# Mutating a minibinder against a periplasmic heavy metal sensor

The target is the periplasmic heavy metal sensor from an Acidobacteriota bacterium.

Target sequence: MNKLLLVGFAWTTFLTSGLQHPASGQHQHTAPRTPSQAGEAQAAHHSFLDQERAAIERGEGFGMAMVADRNGYPGPKHVLELTAELQLTPEQQTAIEKLFAQMKAEALARGKELLLAEAQLDQMFAEGRPEPELQQQTNRVASLRGELRWVHLSAHLAARKLLTPQQLATYQHFRYAAHSVAPAFGAIE

Starting binder sequence: MSDMEEFRMMMMMYILANAMIDRYEREERERKKRRRRASREEREMYRMLKRMRKPLKRFVEIYAW

Computed backbone of the complex, before any changes:
């Protein structure tokens, strides 16, 4: 919370305009005040899209499972990064490594399908394909995005099952309480 | 705001903060060549962006997977 407020304050100061507007994306409805700021924001947007595509190509979640992590369902890679802090047993470490490898393989496969489907939709518009075909491909893309997100979400669900309640509380501690209104059931320290 | 919207906002902020830091540092080299100084406001903004970069990076890395 406090870190988000500080970042929001910095953006407000930089743009000298209110970024407290609609929930659908504060940047979508607010124009930068100067030409150099507009060019920089546009370049950042292009870089964002490139980073999103690259993350999908690498099998990374790019925030898709944030809702799981912040609600007590840790990501397998982040669990491994805290192996010593969580005092993972060798059996837990092996199971989490296998879970991460399986998740990454599925994410790579679904991500490749998604990116190809996006490219196909672009080509179909360029070719002027019939509307029913465009709609069908649009639905295919949406389904693939849901499948890819579920690969990451389900890996978080599985990772939680492999940890003790004390390990889960320690995980939350190292990830920080600033991001959660900790449920009374999961709070520790 | 949804978690995806929050992540996208924080990632955008991280990307833009890095771009602004890089621009300031490029401009500082040019100012040194011309024996000029950044304004107090520019220096203060640079320091604030540098302080925020680590928390932003941590946020996006925490939720990358």
């Amino acid at each position: 919370m406090n870190k988000l407020l500080l970042v929001g304050f910095a953006w407000t100061t930089f743009l000298t305009s209110g970024l407290q507007h609609p929930a659908s994306g504060q940047h979508q409805h607010t124009a930068p005040r100067t030409p150099s700021q507009a060019g920089e924001a546009q370049a950042a947007h292009h870089s964002f899209l490139d980073q999103e595509r690259a993350a999908i190509e690498r099998g990374e979640g790019f925030g898709m499972a944030m809702v799981a992590d912040r609600n007590g369902y840790p990501g397998p890679k982040h669990v491994l990064e805290l192996t010593a802090e969580l005092q993972l047993t060798p059996e837990q470490q092996t199971a989490i490594e296998k879970l991460f490898a399986q998740m990454k393989a599925e994410a790579l496969a679904r991500g490749k399908e998604l990116l190809l489907a996006e490219a196909q939709l672009d080509q179909m518009f360029a070719e002027g394909r019939p509307e029913p075909e465009l709609q069908q491909q649009t639905n295919r893309v949406a389904s693939l995005r849901g499948e890819l997100r579920w690969v990451h979400l389900s890996a978080h669900l599985a990772a939680r099952k492999l940890l003790t309640p004390q390990q889960l509380a320690t995980y939350q501690h190292f990830r920080y309480a600033a991001h959660s209104v900790a449920p009374a059931f999961g709070a520790i320290e | 705001m949804s978690d995806m919207e929050e992540f996208r906002m924080m990632m955008m902020m991280y990307i833009l903060a890095n771009a602004m830091i890089d621009r300031y540092e490029r401009e500082e080299r040019e100012r040194k060549k011309r024996r000029r100084r950044a304004s107090r406001e520019e220096r203060e903004m640079y320091r604030m962006l540098k302080r925020m970069r680590k928390p932003l990076k941590r946020f996006v890395e925490i939720y990358a997977w």

All structures and binding changes described here are computed predictions, not experimental observations.

## Trial 1: Glu6Pro and Ala64Ser

Together, the binder mutations Glu6Pro and Ala64Ser are predicted to be tolerated, with no clear gain. In the first helix, Pro6 still touches target Met66 but loses the glutamate's salt bridge to target Arg70. In the C-terminal tail, Ser64 keeps its hydrogen bonds to target Gly61 and Phe62, which involve only backbone atoms. The binder also shifts, trading some contacts for others. The starting design remains the baseline.

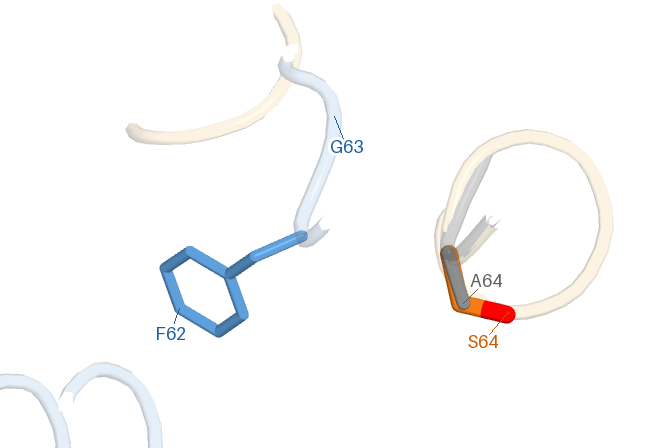
Ala64Ser beside target Phe62 and Gly63, with the old side chain in gray, the new one in orange and target residues in blue. In every panel, a dashed line is a polar contact in that particular model; some don't hold up in repeat predictions, and the text doesn't count them.

## Trial 2: Ile62Met

Ile62Met outperforms the baseline in silico. At the end of the second helix, both residues make backbone hydrogen bonds to target His78 and Arg175 and rest against that arginine. Methionine also reaches target Tyr176, to which binder Tyr63 gains a hydrogen bond. A longer, unbranched side chain probably fits this spot better. Met62 is carried forward.

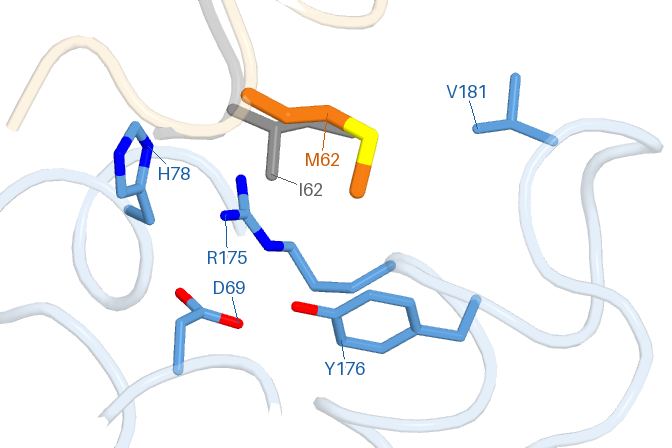
Ile62Met with target Asp69, His78, Arg175, Tyr176 and Val181.

## Trial 3: Arg8Lys and Leu49Arg

The combination of Arg8Lys and Leu49Arg is computed to be highly unfavorable. In the baseline, Arg8 in the first helix lies against target Phe48 and forms a salt bridge with target Glu52, while Leu49 in the second helix has no consistent target contact. The variant cannot be placed reliably on the target, so there are no new contacts to reveal which mutation is responsible. Neither is kept.

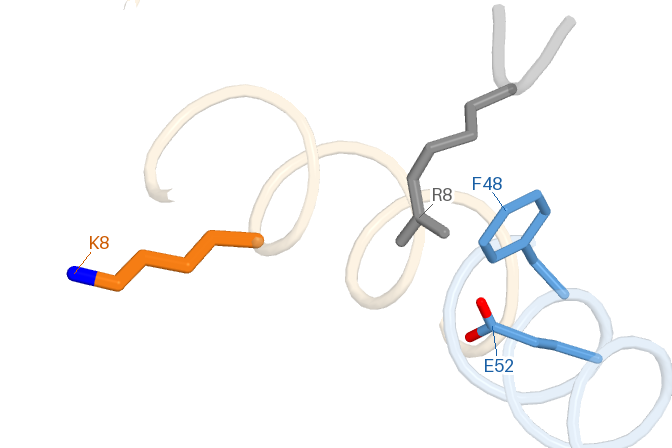
Arg8Lys near target Phe48 and Glu52, with the variant laid onto the earlier design's pose.

## Trial 4: Met4Asp and Met11Lys

Met4Asp with Met11Lys, both in the first helix, comes out level with the baseline by the score. Met4 touches target Gly63, Met64 and Arg149, whereas the short, charged Asp4 holds none of them. Lys11 preserves methionine's contacts with target Phe48 and Phe62 and adds a hydrogen bond to target Gln51. A loss at one position may offset a gain at the other. The baseline is unchanged.

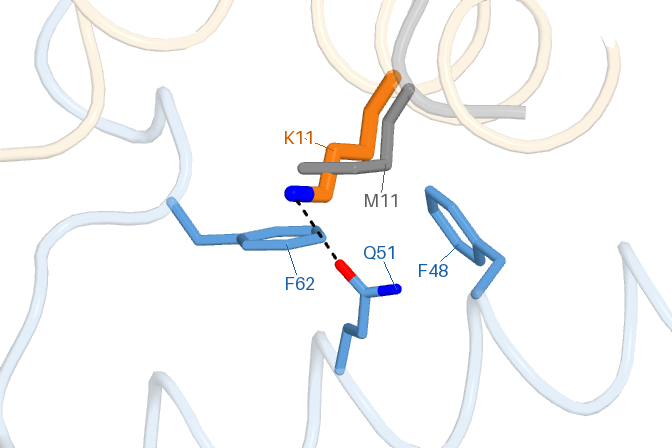
Met11Lys with target Phe48, Gln51 and Phe62.

## Trial 5: Met12Phe

Met12Phe is predicted to be advantageous. Methionine, in the first helix, touches target Ala44, His45 and Phe48; phenylalanine keeps only the first two. The contacts alone do not explain the gain, though a broad, rigid ring may cover this stretch of target helix more snugly. Phe12 joins Met62 in the baseline.

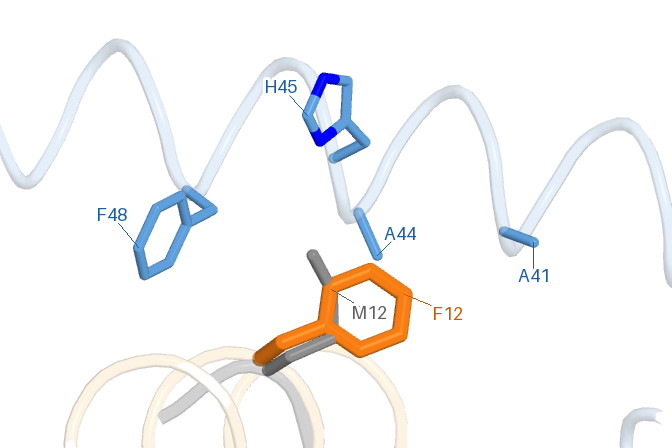
Met12Phe with target Ala41, Ala44, His45 and Phe48.

## Trial 6: Arg8Ile and Met13Thr

A variant carrying Arg8Ile and Met13Thr underperforms in silico. Ile8 still meets target Phe48 but has no charge to pair with target Glu52. Further along the helix, Met13 rests against target Gly8 and Trp11, while the shorter threonine only grazes Val7, Ala10 and Trp11. Binder Ala17 also loses touch with that tryptophan. Either mutation could account for the decline, and both are dropped.

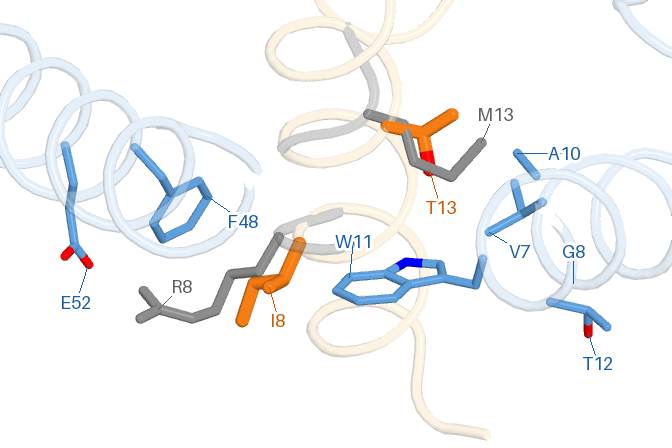
Met13Thr and Arg8Ile with target Val7, Gly8, Ala10, Trp11, Thr12, Phe48 and Glu52.

## Trial 7: Phe12Leu and Arg23Lys

Phe12Leu paired with Arg23Lys is inferior by the score. Leu12 stays on target Ala44 but exchanges His45 for Phe48. Later in the same helix, Lys23 reproduces arginine's contact and salt bridge with target Glu40. Loss of the aromatic ring is therefore the likelier cause, although the pair cannot establish it. The baseline keeps Phe12 and Arg23.

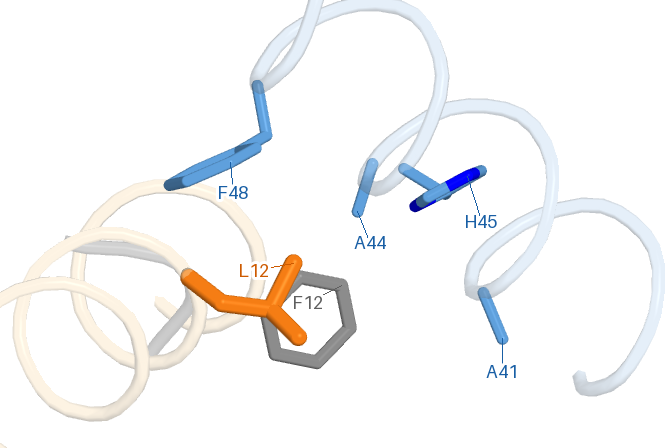
Phe12Leu with target Ala41, Ala44, His45 and Phe48.

## Trial 8: Leu49Glu

On its own, Leu49Glu is predicted to be severely damaging. In the current baseline, Leu49 lies against target Trp11; with glutamate, no dependable binding arrangement emerges. The arginine in trial 3 accompanied the same result, suggesting that this position needs a nonpolar side chain, either to meet the tryptophan or to hold the binder's helices together. Leu49 stays.

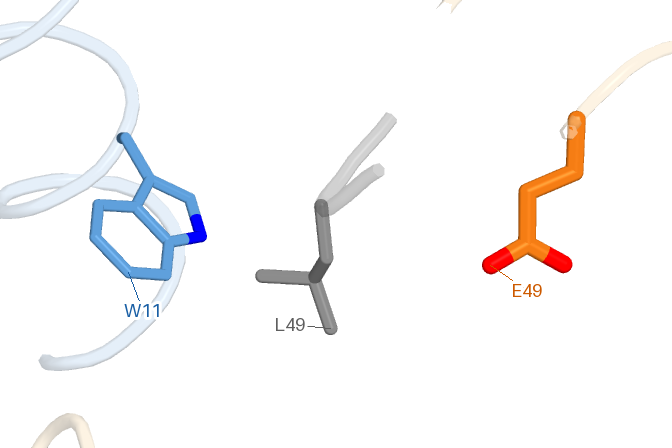
Leu49Glu near target Trp11, with the variant laid onto the earlier design's pose.

## Trial 9: Phe12Asn

Phe12Asn falls far below the baseline in silico. Asparagine gives up target Ala44 and His45 and touches only Phe48. The salt bridge from binder Arg8 to target Glu52 also disappears, as does binder Ala17's contact with target Trp11. A small polar side chain seems unable to cover the patch that phenylalanine occupies, and the mutation is discarded.

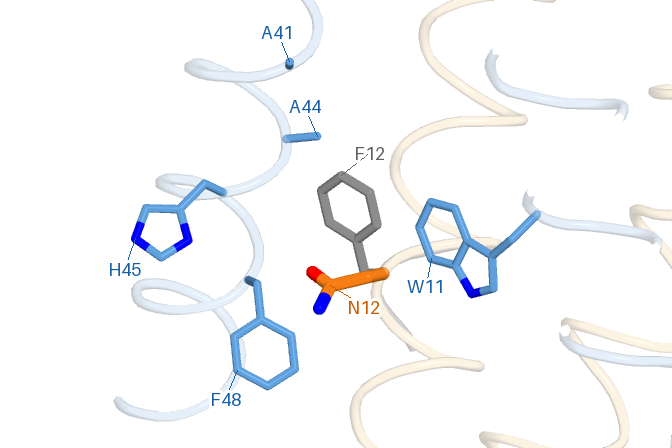
Phe12Asn with target Trp11, Ala41, Ala44, His45 and Phe48.

## Trial 10: Phe7Val

Phe7Val is computed to be strongly unfavorable. From the first helix, Phe7 lies over target Phe62 and Gly63. Valine touches Gly63 and Met66 but no longer reaches Phe62. Glycine leaves room for a bulky partner, so the large ring probably both fills that space and engages the neighboring aromatic residue. Phe7 is retained.

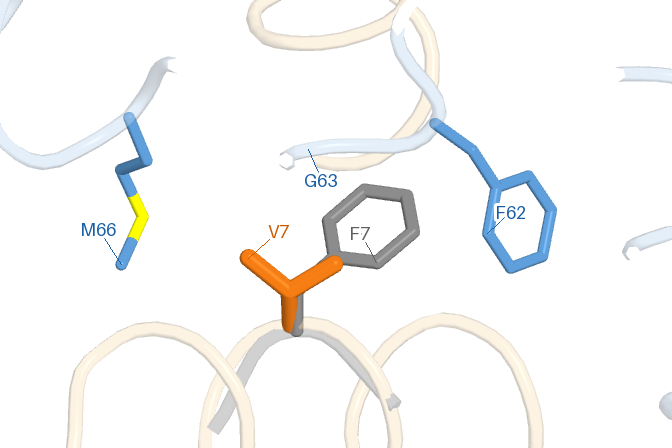
Phe7Val with target Phe62, Gly63 and Met66.

## Trial 11: Glu6Asp and Tyr63Leu

By the score, Glu6Asp with Tyr63Leu is greatly inferior. Asp6 has the same charge as glutamate but a shorter reach, and loses target Leu5, Met66 and the Arg70 salt bridge. At the end of the second helix, Leu63 keeps the backbone hydrogen bond to target Gly63 and contact with Met66, but forfeits tyrosine's contacts with Asp69 and Arg70 and its hydrogen bond to Tyr176. Since trial 1 tolerates losing the salt bridge, the tyrosine may be the greater loss. Neither mutation is adopted.

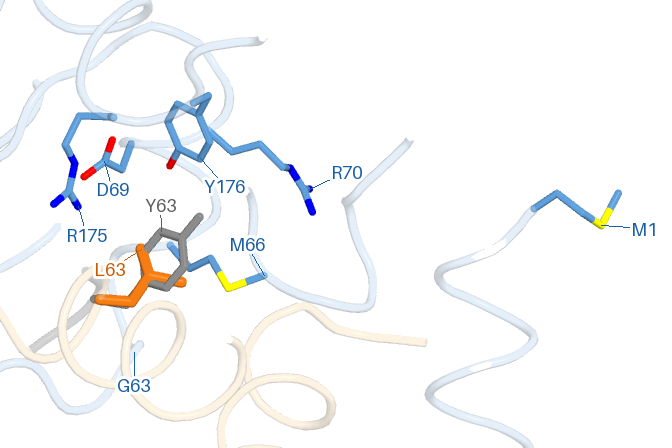
Tyr63Leu with target Met1, Gly63, Met66, Asp69, Arg70, Arg175 and Tyr176.

## Trial 12: Arg58Lys

Arg58Lys is predicted to be neutral. In the second helix, arginine and lysine alike only brush target His179. Exchanging one long, positive side chain for another at such a marginal contact plausibly matters little. The baseline stands.

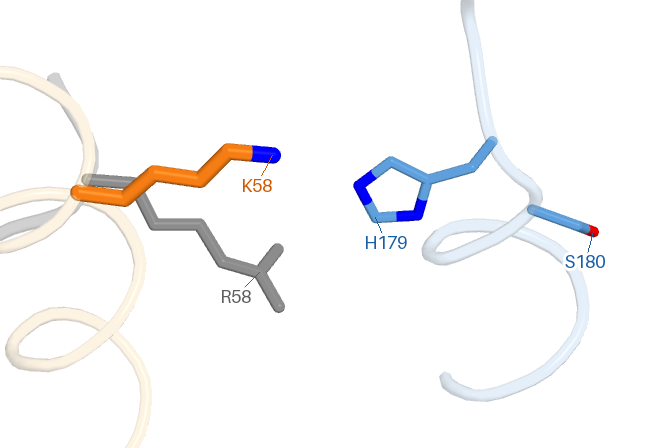
Arg58Lys beside target His179 and Ser180.

## Trial 13: Arg58His

In silico, Arg58His performs about as well as the baseline. Histidine settles more firmly against target His179 than arginine does, and binder Phe7 picks up target Met66. Added contacts thus need not improve a design, and position 58 appears permissive. Arg58 remains.

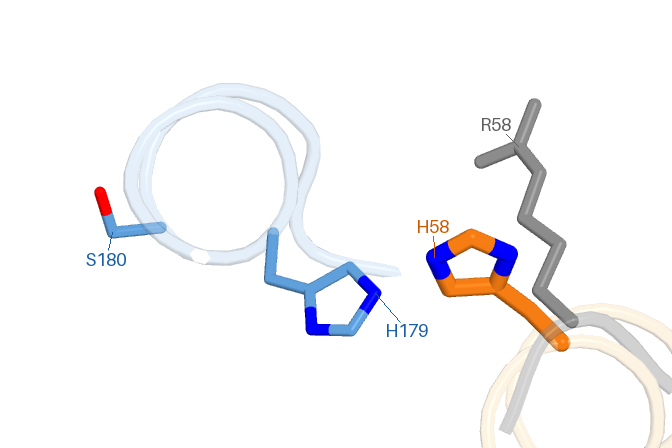
Arg58His beside target His179 and Ser180.

## Trial 14: Phe7Val and Phe59Val

Combining Phe7Val with Phe59Val is predicted to be very damaging. Val7 again loses target Phe62. In the second helix, Phe59 rests on target Met66, whereas valine makes only a glancing contact with target Val181. Because Phe7Val alone already causes a large drop, the cost of Phe59Val is unknown. Both phenylalanines stay.

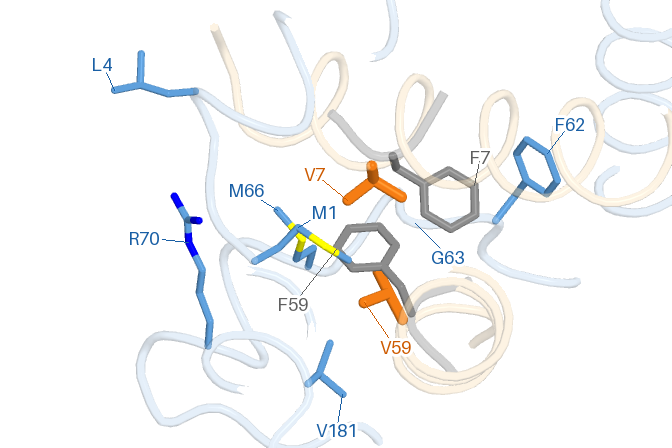
Phe7Val and Phe59Val with target Met1, Leu4, Phe62, Gly63, Met66, Arg70 and Val181.

## Trial 15: Met52Trp

Met52Trp is computed to be neither favorable nor unfavorable. Methionine, in the second helix, touches target Trp11, and the bulkier tryptophan meets target Phe185 instead. One nonpolar contact apparently substitutes for the other, leaving the baseline as it is.

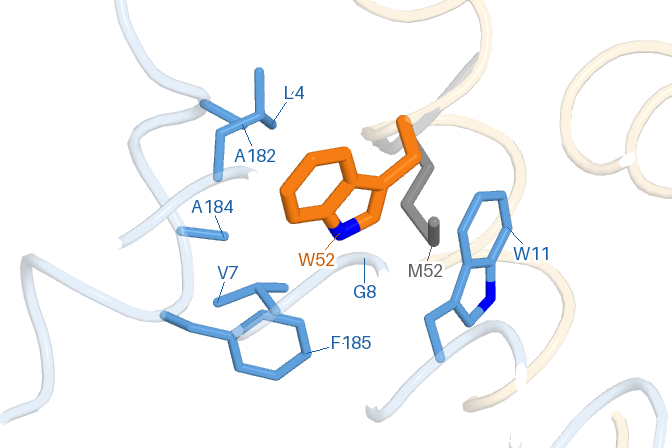
Met52Trp with target Leu4, Val7, Gly8, Trp11, Ala182, Ala184 and Phe185.

## Trial 16: Met13Pro

Met13Pro underperforms by a wide margin in silico. Where methionine lies against target Gly8 and Trp11, proline only skims Gly8 and Thr12, and binder Ala17 loses Trp11 too. The threonine variant in trial 6 also loosens contact with this tryptophan. Proline may additionally distort the first helix, since it cannot donate a backbone hydrogen bond. Met13 is kept.

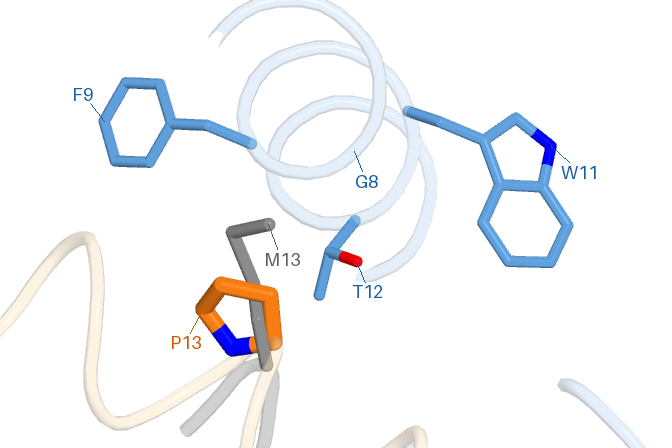
Met13Pro with target Gly8, Phe9, Trp11 and Thr12.

## Trial 17: Met11Lys and Ala19Ile

Met11Lys together with Ala19Ile is superior by the score. As in trial 4, lysine keeps target Phe48 and Phe62 and adds a hydrogen bond to Gln51, plausibly because it combines a hydrocarbon stem with a polar tip. Two helical turns later, Ala19 scarcely reaches target Glu40, while the larger isoleucine covers Glu40, Ala43 and Ala44. The binder also shifts, and neither mutation is tested alone, so the credit belongs to the pair. Both are carried forward.

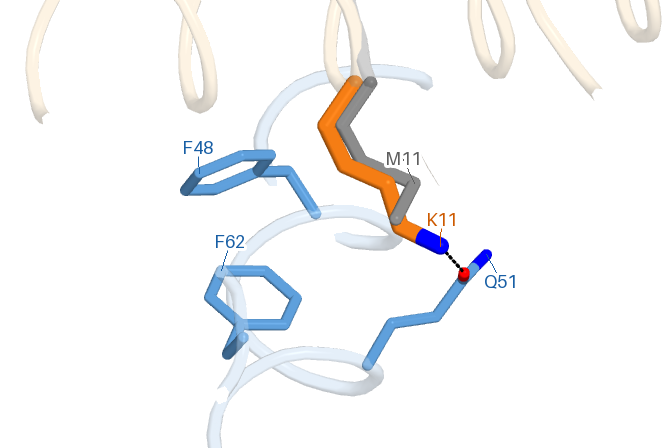
Met11Lys with target Phe48, Gln51 and Phe62.

## What this target wants from a binder

The best design carries Met11Lys, Met12Phe, Ala19Ile and Ile62Met, and is predicted to be far superior to the starting binder.

Final binder sequence: MSDMEEFRMMKFMYILANIMIDRYEREERERKKRRRRASREEREMYRMLKRMRKPLKRFVEMYAW

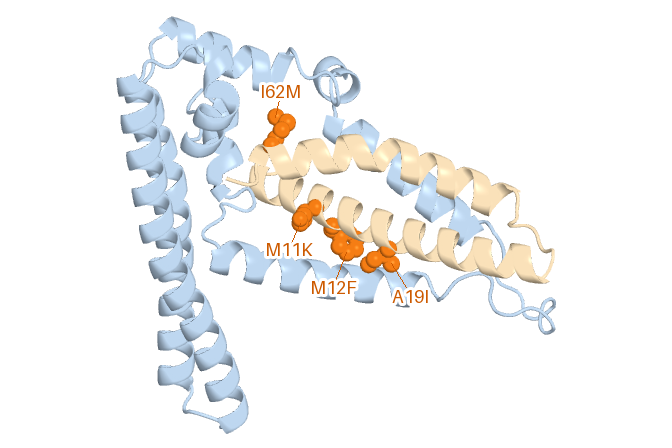
The final complex, with the target in pale blue, the binder in pale orange and side chains that differ from the start as orange spheres.

Along the binder's first helix, the predictions favor large aromatic side chains at position 7, against target Phe62 and Gly63, and at position 12, against target Ala44 and His45. They favor Lys11 and Ile19 as a pair, one reaching target Gln51 and the other covering target Ala43 and Ala44. Around target Trp11, they favor the nonpolar Met13 and Leu49.

Near the binder's C-terminus, the predictions favor a flexible methionine at 62, reaching target Tyr176. Tyr63 and the salt bridge from binder Arg8 to target Glu52 also look worth keeping, though that evidence comes from paired mutations. Binder Asp3, Ile15 and Trp65 make extensive modelled contacts but are never varied, so their requirements are untested. Positions 52 and 58 accept the replacements tried without gain.

The predictions argue against shrinking Phe7, placing a small polar residue at 12, introducing proline at 13 or putting a charge at 49.